The target is a VapC family toxin from a type II toxin-antitoxin system of Devosia sp. Its binding site is a mostly helical surface with adjoining loop and strand residues, where hydrophobic side chains lie among charged ones.

Target sequence: MIVVDASVALQWIAPEADGQSEAESVLVVRDLHAPDLLLVEVANALRKKVALGEVKEDQAFAGLRRIGEVLNVATVTADLSYRALELAIEIGHPVYDCVYLALAESLDATIATRDIELTKRFARAGYAHRLEALPVGGTSS

The starting design is a helical minibinder of 64 residues: MSEEEIFAKVEEFLREMAKSRAEHPGLSDEEYEEYRKRKVVEKAASLGLTLPEFYERVREVMTQ

No experiment stands behind the structures or binding outcomes here; all are computed predictions.

The first design puts tyrosine in place of Met62, in the binder's third helix. One would expect this variant to bind more weakly than the incumbent, the best design so far, which is here the starting one. Met62 lies against the target's Trp12, Val28, Arg66 and Val70, whereas the tyrosine variant cannot be placed on the target reliably. A rigid ring with a polar tip may fit this largely hydrophobic patch less well than flexible methionine.

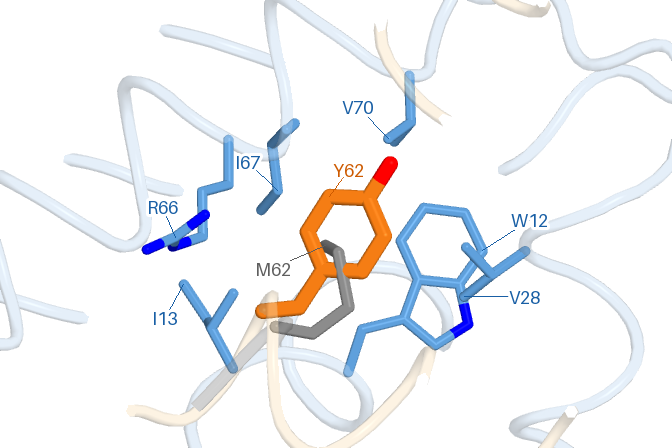
Tyrosine in place of Met62, overlaid on the incumbent's pose, with the old side chain gray, the new one orange and target residues blue, including Trp12, Val28, Arg66 and Val70. These views use one predicted model apiece and draw its polar contacts as dashes; the text counts only contacts that most of the models share.

With glutamate in place of Leu14, in the first helix, the predicted effect is to weaken binding. The leucine rests on the target's Val28, and the variant has no dependable pose. Burying a carboxylate against valine would cost it water without supplying a partner, which is a likely reason.

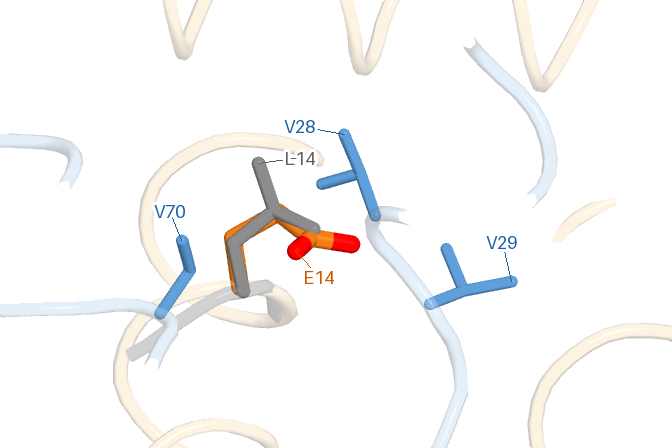
Glutamate in place of Leu14, overlaid on the incumbent's pose beside target Val28, Val29 and Val70.

The binder bearing leucine in place of Thr63 is predicted to stick to the target worse than the incumbent. Thr63, at the end of the third helix, touches the target's Pro15. With leucine the binding arrangement becomes uncertain; the larger side chain may lack room, though the contacts do not settle this.

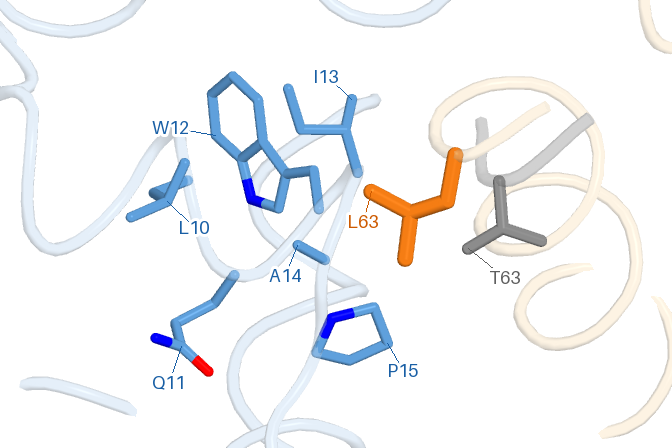
Leucine in place of Thr63, overlaid on the incumbent's pose near target Trp12, Ile13 and Pro15.

Introducing tyrosine in place of Arg21, histidine in place of Arg36 and phenylalanine in place of Met62 is expected to make binding weaker. In the incumbent, Arg21 of the first helix only grazes the target's Asp31, while Arg36 of the second hydrogen-bonds to the target backbone at Val29 and Arg30. Met62 occupies its patch by target Trp12. No trustworthy pose emerges, and with every helix altered the loss cannot be assigned to one replacement.

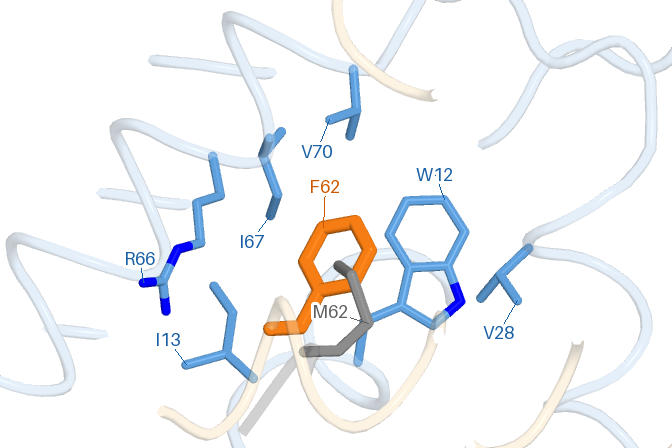
Phenylalanine in place of Met62, with target Trp12, Val28, Arg66 and Val70.

One would expect the design with leucine in place of Met62 to bind less tightly than the incumbent. Leucine keeps the position hydrophobic, yet the model no longer locates the binder with confidence. This suggests that shape matters between the target's Trp12 and Val70, where a shorter, branched side chain may not follow methionine's path.

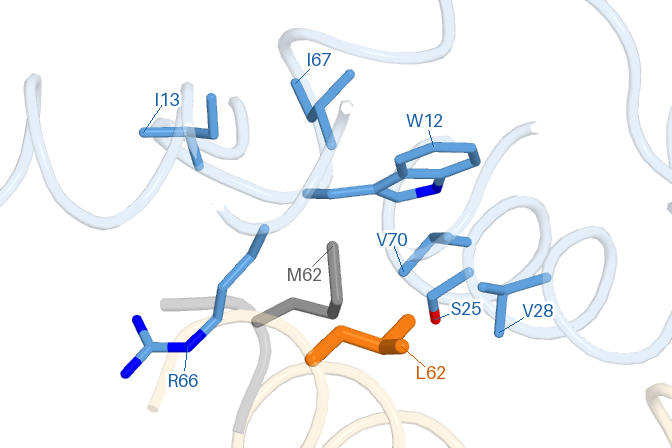
Leucine in place of Met62, with target Trp12, Ser25, Val28, Arg66 and Val70.

What glutamate in place of Arg15, methionine in place of Glu33 and asparagine in place of Arg36 together do to predicted binding is weaken it. The incumbent has salt bridges from Arg15 to the target's Glu69 and from Glu33 to the target's Arg30, along with the backbone hydrogen bonds made by Arg36. The variant gives up all these side chains and has no clear pose. Repulsion between Glu15 and target Glu69 could contribute, but the effects are not separable.

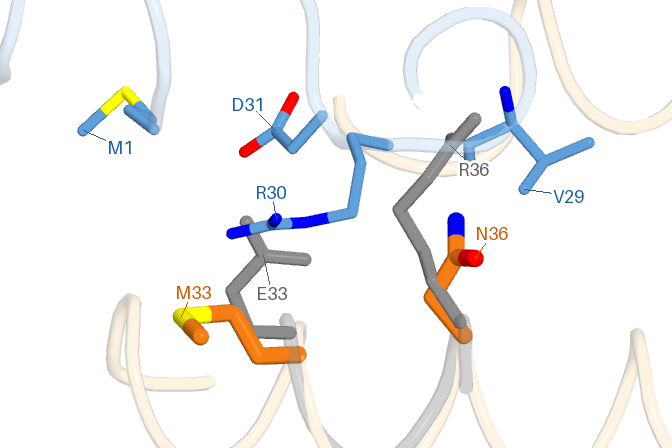
Methionine in place of Glu33 and asparagine in place of Arg36, overlaid on the incumbent's pose near target Met1, Val29, Arg30 and Asp31.

The binder bearing phenylalanine in place of Val58 holds the target less well than the incumbent, as modelled. Val58, in the third helix, meets the target's Val28, which the binder's Leu14 and Met62 also touch. An aromatic ring may crowd this shared space, although the variant's placement is too uncertain to show a clash.

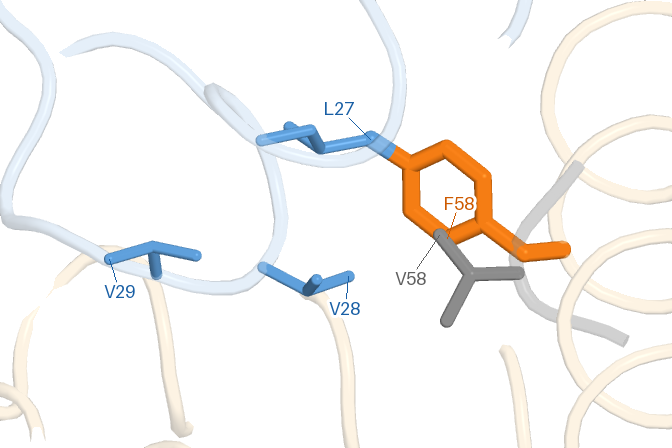
Phenylalanine in place of Val58, with target Leu27, Val28 and Val29.

Putting glutamine in place of Leu14 should, by the prediction, make binding weaker. Leucine's contact with the target's Val28 again gives way to an unresolved interface. Since neutral glutamine loses as glutamate does, the probable trouble is the missing hydrophobic surface and not charge alone.

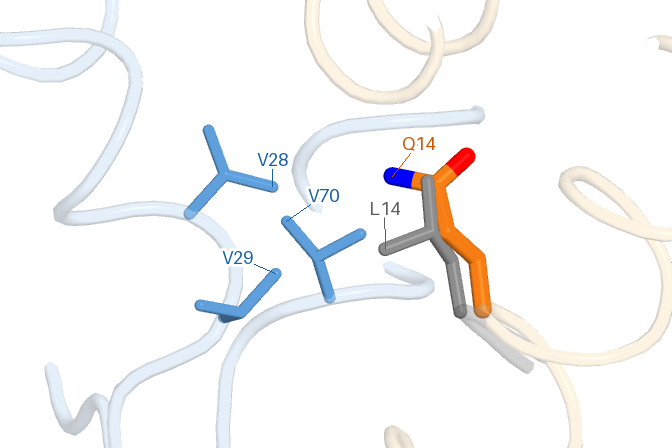
Glutamine in place of Leu14, overlaid on the incumbent's pose beside target Val28, Val29 and Val70.

With glutamine in place of Met62, one would expect weaker binding than the incumbent's. Glutamine has roughly methionine's reach, but it yields no reliable complex. Its polar amide is presumably a poor substitute for a thioether against the target's Trp12, Val28 and Val70.

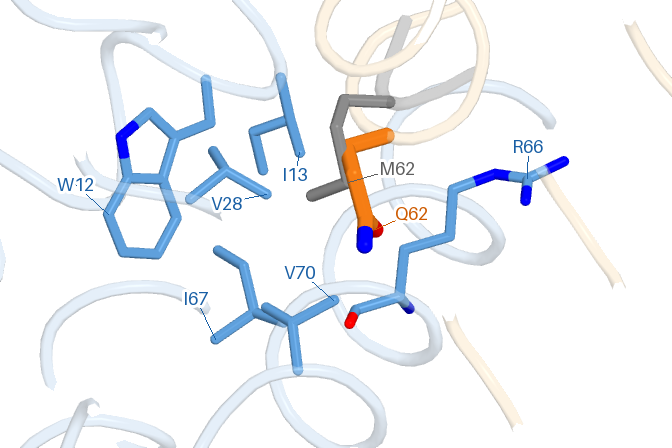
Glutamine in place of Met62, overlaid on the incumbent's pose among target Trp12, Val28, Arg66 and Val70.

What glutamate in place of Met62 does to computed binding is weaken it. The target's Arg66 borders the methionine and could in principle pair with an acid, but no convincing pose supports that. The hydrophobic character of the patch seems to outweigh the charge at its edge.

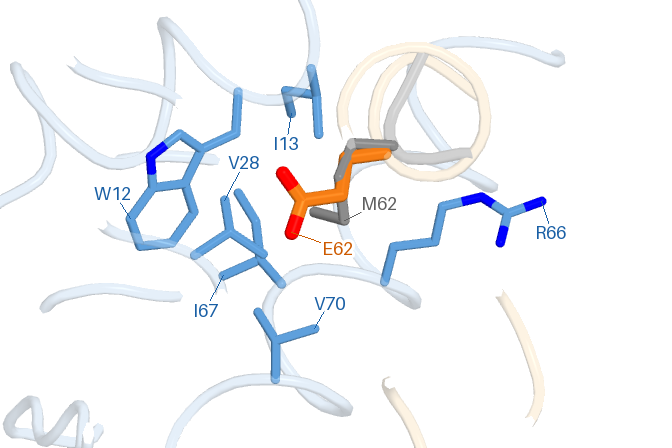
Glutamate in place of Met62, overlaid on the incumbent's pose among target Trp12, Val28, Arg66 and Val70.

The binder bearing asparagine in place of Arg15 is predicted to stick worse than the incumbent, which remains the starting design. Arg15 reaches from the first helix to form a salt bridge with the target's Glu69, and with asparagine the binder's position is in doubt. A short polar side chain may offer neither the charge pairing nor enough surface to compensate.

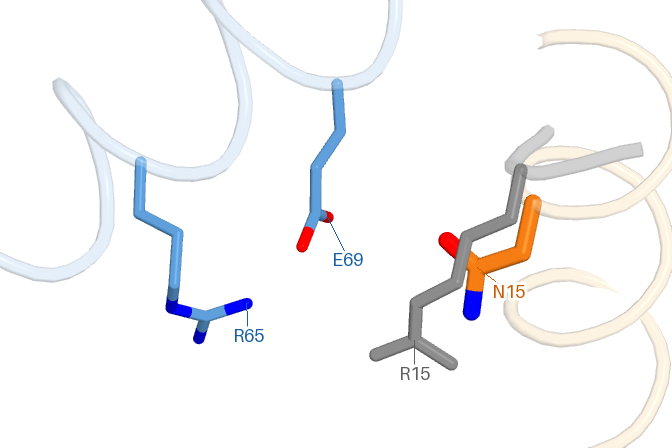
Asparagine in place of Arg15, overlaid on the incumbent's pose near target Arg65 and Glu69.

Introducing valine in place of Ala18, in the first helix, is expected to make binding tighter. Alanine touches the target's Val70; valine keeps that contact, extends to the target's Asn72 and forms a backbone hydrogen bond with it. Its extra methyl groups plausibly fill spare room at this edge of the site.

Contacts shift elsewhere too. The binder's Glu11 now lies against target Arg66, and its Arg15 comes close to that same positive charge. Its Glu33 trades the salt bridge with target Arg30 for contact with Val29, while its Tyr32 and Arg36 stop resting on target Asp31 and Arg30, respectively. This design becomes the incumbent, and Val18 is carried forward.

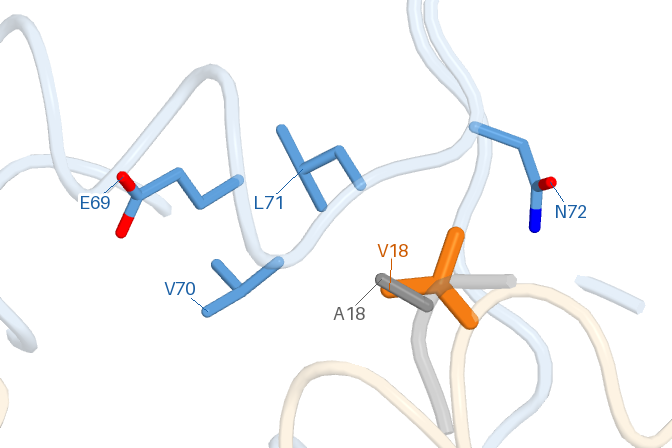
Valine in place of Ala18, with target Glu69, Val70, Leu71 and Asn72.

One would expect leucine in place of Met62, now alongside Val18, to leave binding far weaker than the incumbent's. Here the methionine nestles against the target's Trp12, Leu27, Arg66 and Val70, and the leucine variant once more lacks a credible pose. The gain in the first helix apparently does not relax the shape requirement in the third.

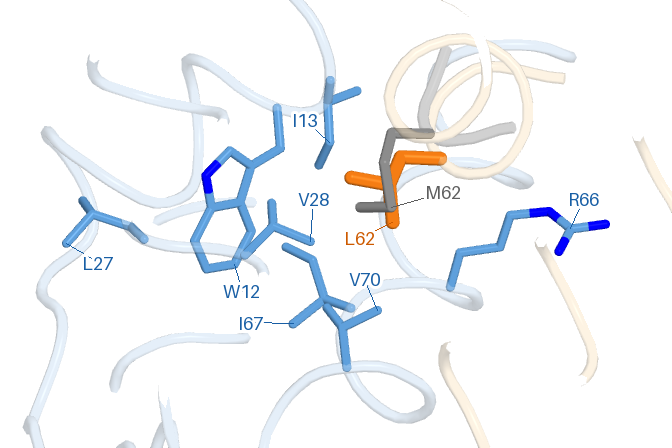
Leucine in place of Met62, with target Trp12, Leu27, Arg66 and Val70.

What phenylalanine in place of Arg15 does to predicted binding is leave it about as it is. The replacement removes a positive charge near the target's Arg66 and lays a ring against its Glu69, while the binder's Leu14 loses a contact with target Val70. These changes may roughly cancel, so in this background the position does not seem to need a charge. The incumbent stays, with Arg15.

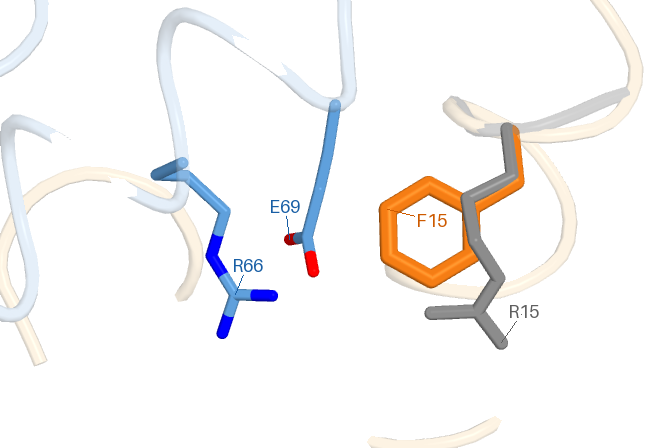
Phenylalanine in place of Arg15, with target Arg66 and Glu69.

The binder bearing arginine in place of Met17, in the first helix, is modelled as sticking better than the incumbent. Methionine makes no consistent contact with the target. Arginine hydrogen-bonds to the target backbone at Leu27, Arg30 and Val70 and lies along Leu27 and Val28. Its long side chain ends in a group that can donate to several carbonyl oxygens at once, which probably turns an idle position into an anchor.

Nearby, the binder's Leu14 exchanges target Val70 for Leu27, and its Val18 picks up target Leu71. Its Arg36 loses packing against target Val28 and the hydrogen bond to the Arg30 backbone. Arg17 joins Val18 in the incumbent.

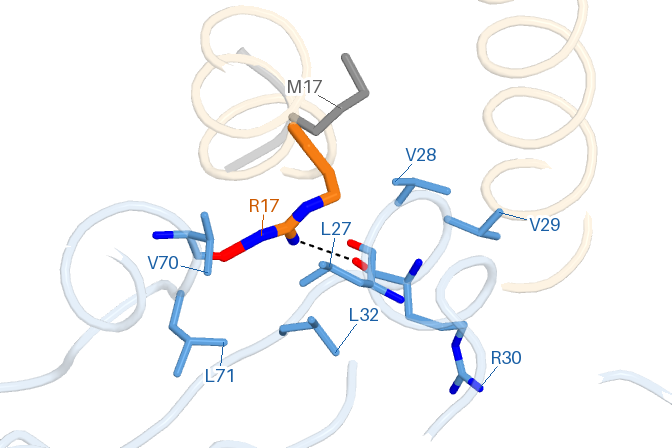
Arginine in place of Met17, with target Leu27, Val28, Arg30 and Val70.

Adding glutamine in place of Glu33, methionine in place of Arg36 and alanine in place of Val40, all in the second helix, is predicted to make binding tighter. In the incumbent, Glu33 again has its salt bridge to the target's Arg30; glutamine gives that up but stays against Val29 and Arg30. Met36 keeps arginine's contact with target Val29 without its hydrogen bond to the Val28 backbone. Ala40 only brushes target Val28, where valine sat against it.

Elsewhere, the binder's Arg17 gains a hydrogen bond to the backbone of target Val28, its Asp29 gains one to the backbone of target Met1, and its Phe54 meets Val28, while its Val18 leaves target Leu71. One reading is that removing Arg36 frees the target backbone for Arg17 and lets the binder settle, but no replacement can be credited alone. All three are kept.

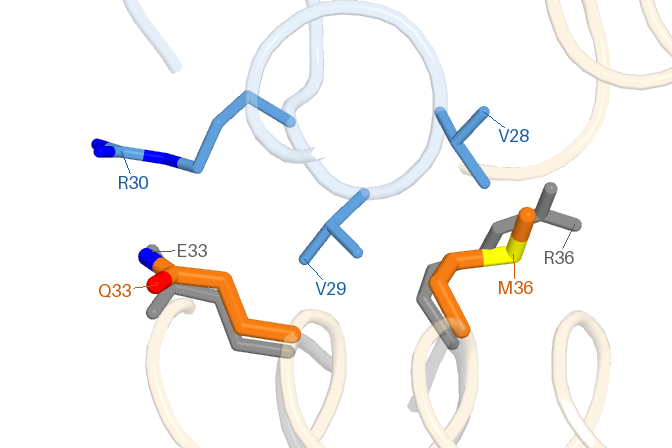
Glutamine in place of Glu33 and methionine in place of Arg36, with target Val28, Val29 and Arg30.

This design is the best overall. It differs from the start by Arg17, Val18, Gln33, Met36 and Ala40, is predicted to bind far better, and has a confidently modelled interface.

Final sequence: MSEEEIFAKVEEFLRERVKSRAEHPGLSDEEYQEYMKRKAVEKAASLGLTLPEFYERVREVMTQ

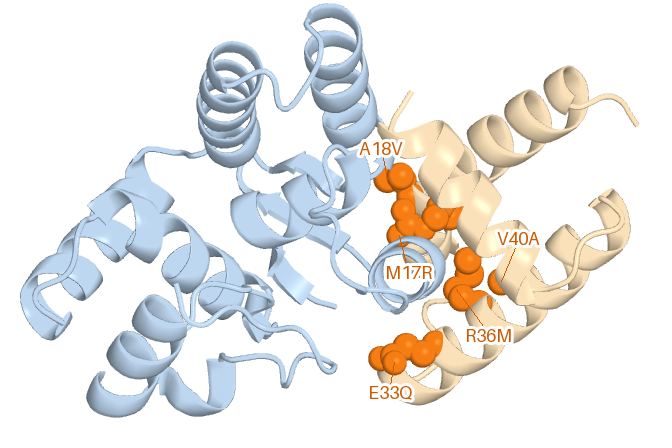
The whole final complex, with the target pale blue, the binder pale orange and the side chains that differ from the start as orange spheres.

The predictions favor a binder that covers the target's hydrophobic surface at Trp12, Leu27, Val28 and Val70 while hydrogen-bonding to the backbone beside it. On the binder, that means flexible methionine at 62, hydrophobic leucine at 14, compact valines at 18 and 58, and arginine at 17 to reach the target's carbonyls. Around these, the best design has salt bridges from Glu11 to target Arg66 and from Arg59 to target Glu24, neither tested by replacement. Binder position 15 accepts arginine or phenylalanine, and near target Val29 the neutral set of Gln33, Met36 and Ala40 is favored as a group, with Arg17 present.

The predictions argue against polar side chains at binder positions 14 and 62, and against leucine or tyrosine at 62. They also disfavor asparagine at 15 and the added bulk of phenylalanine at 58 or leucine at 63.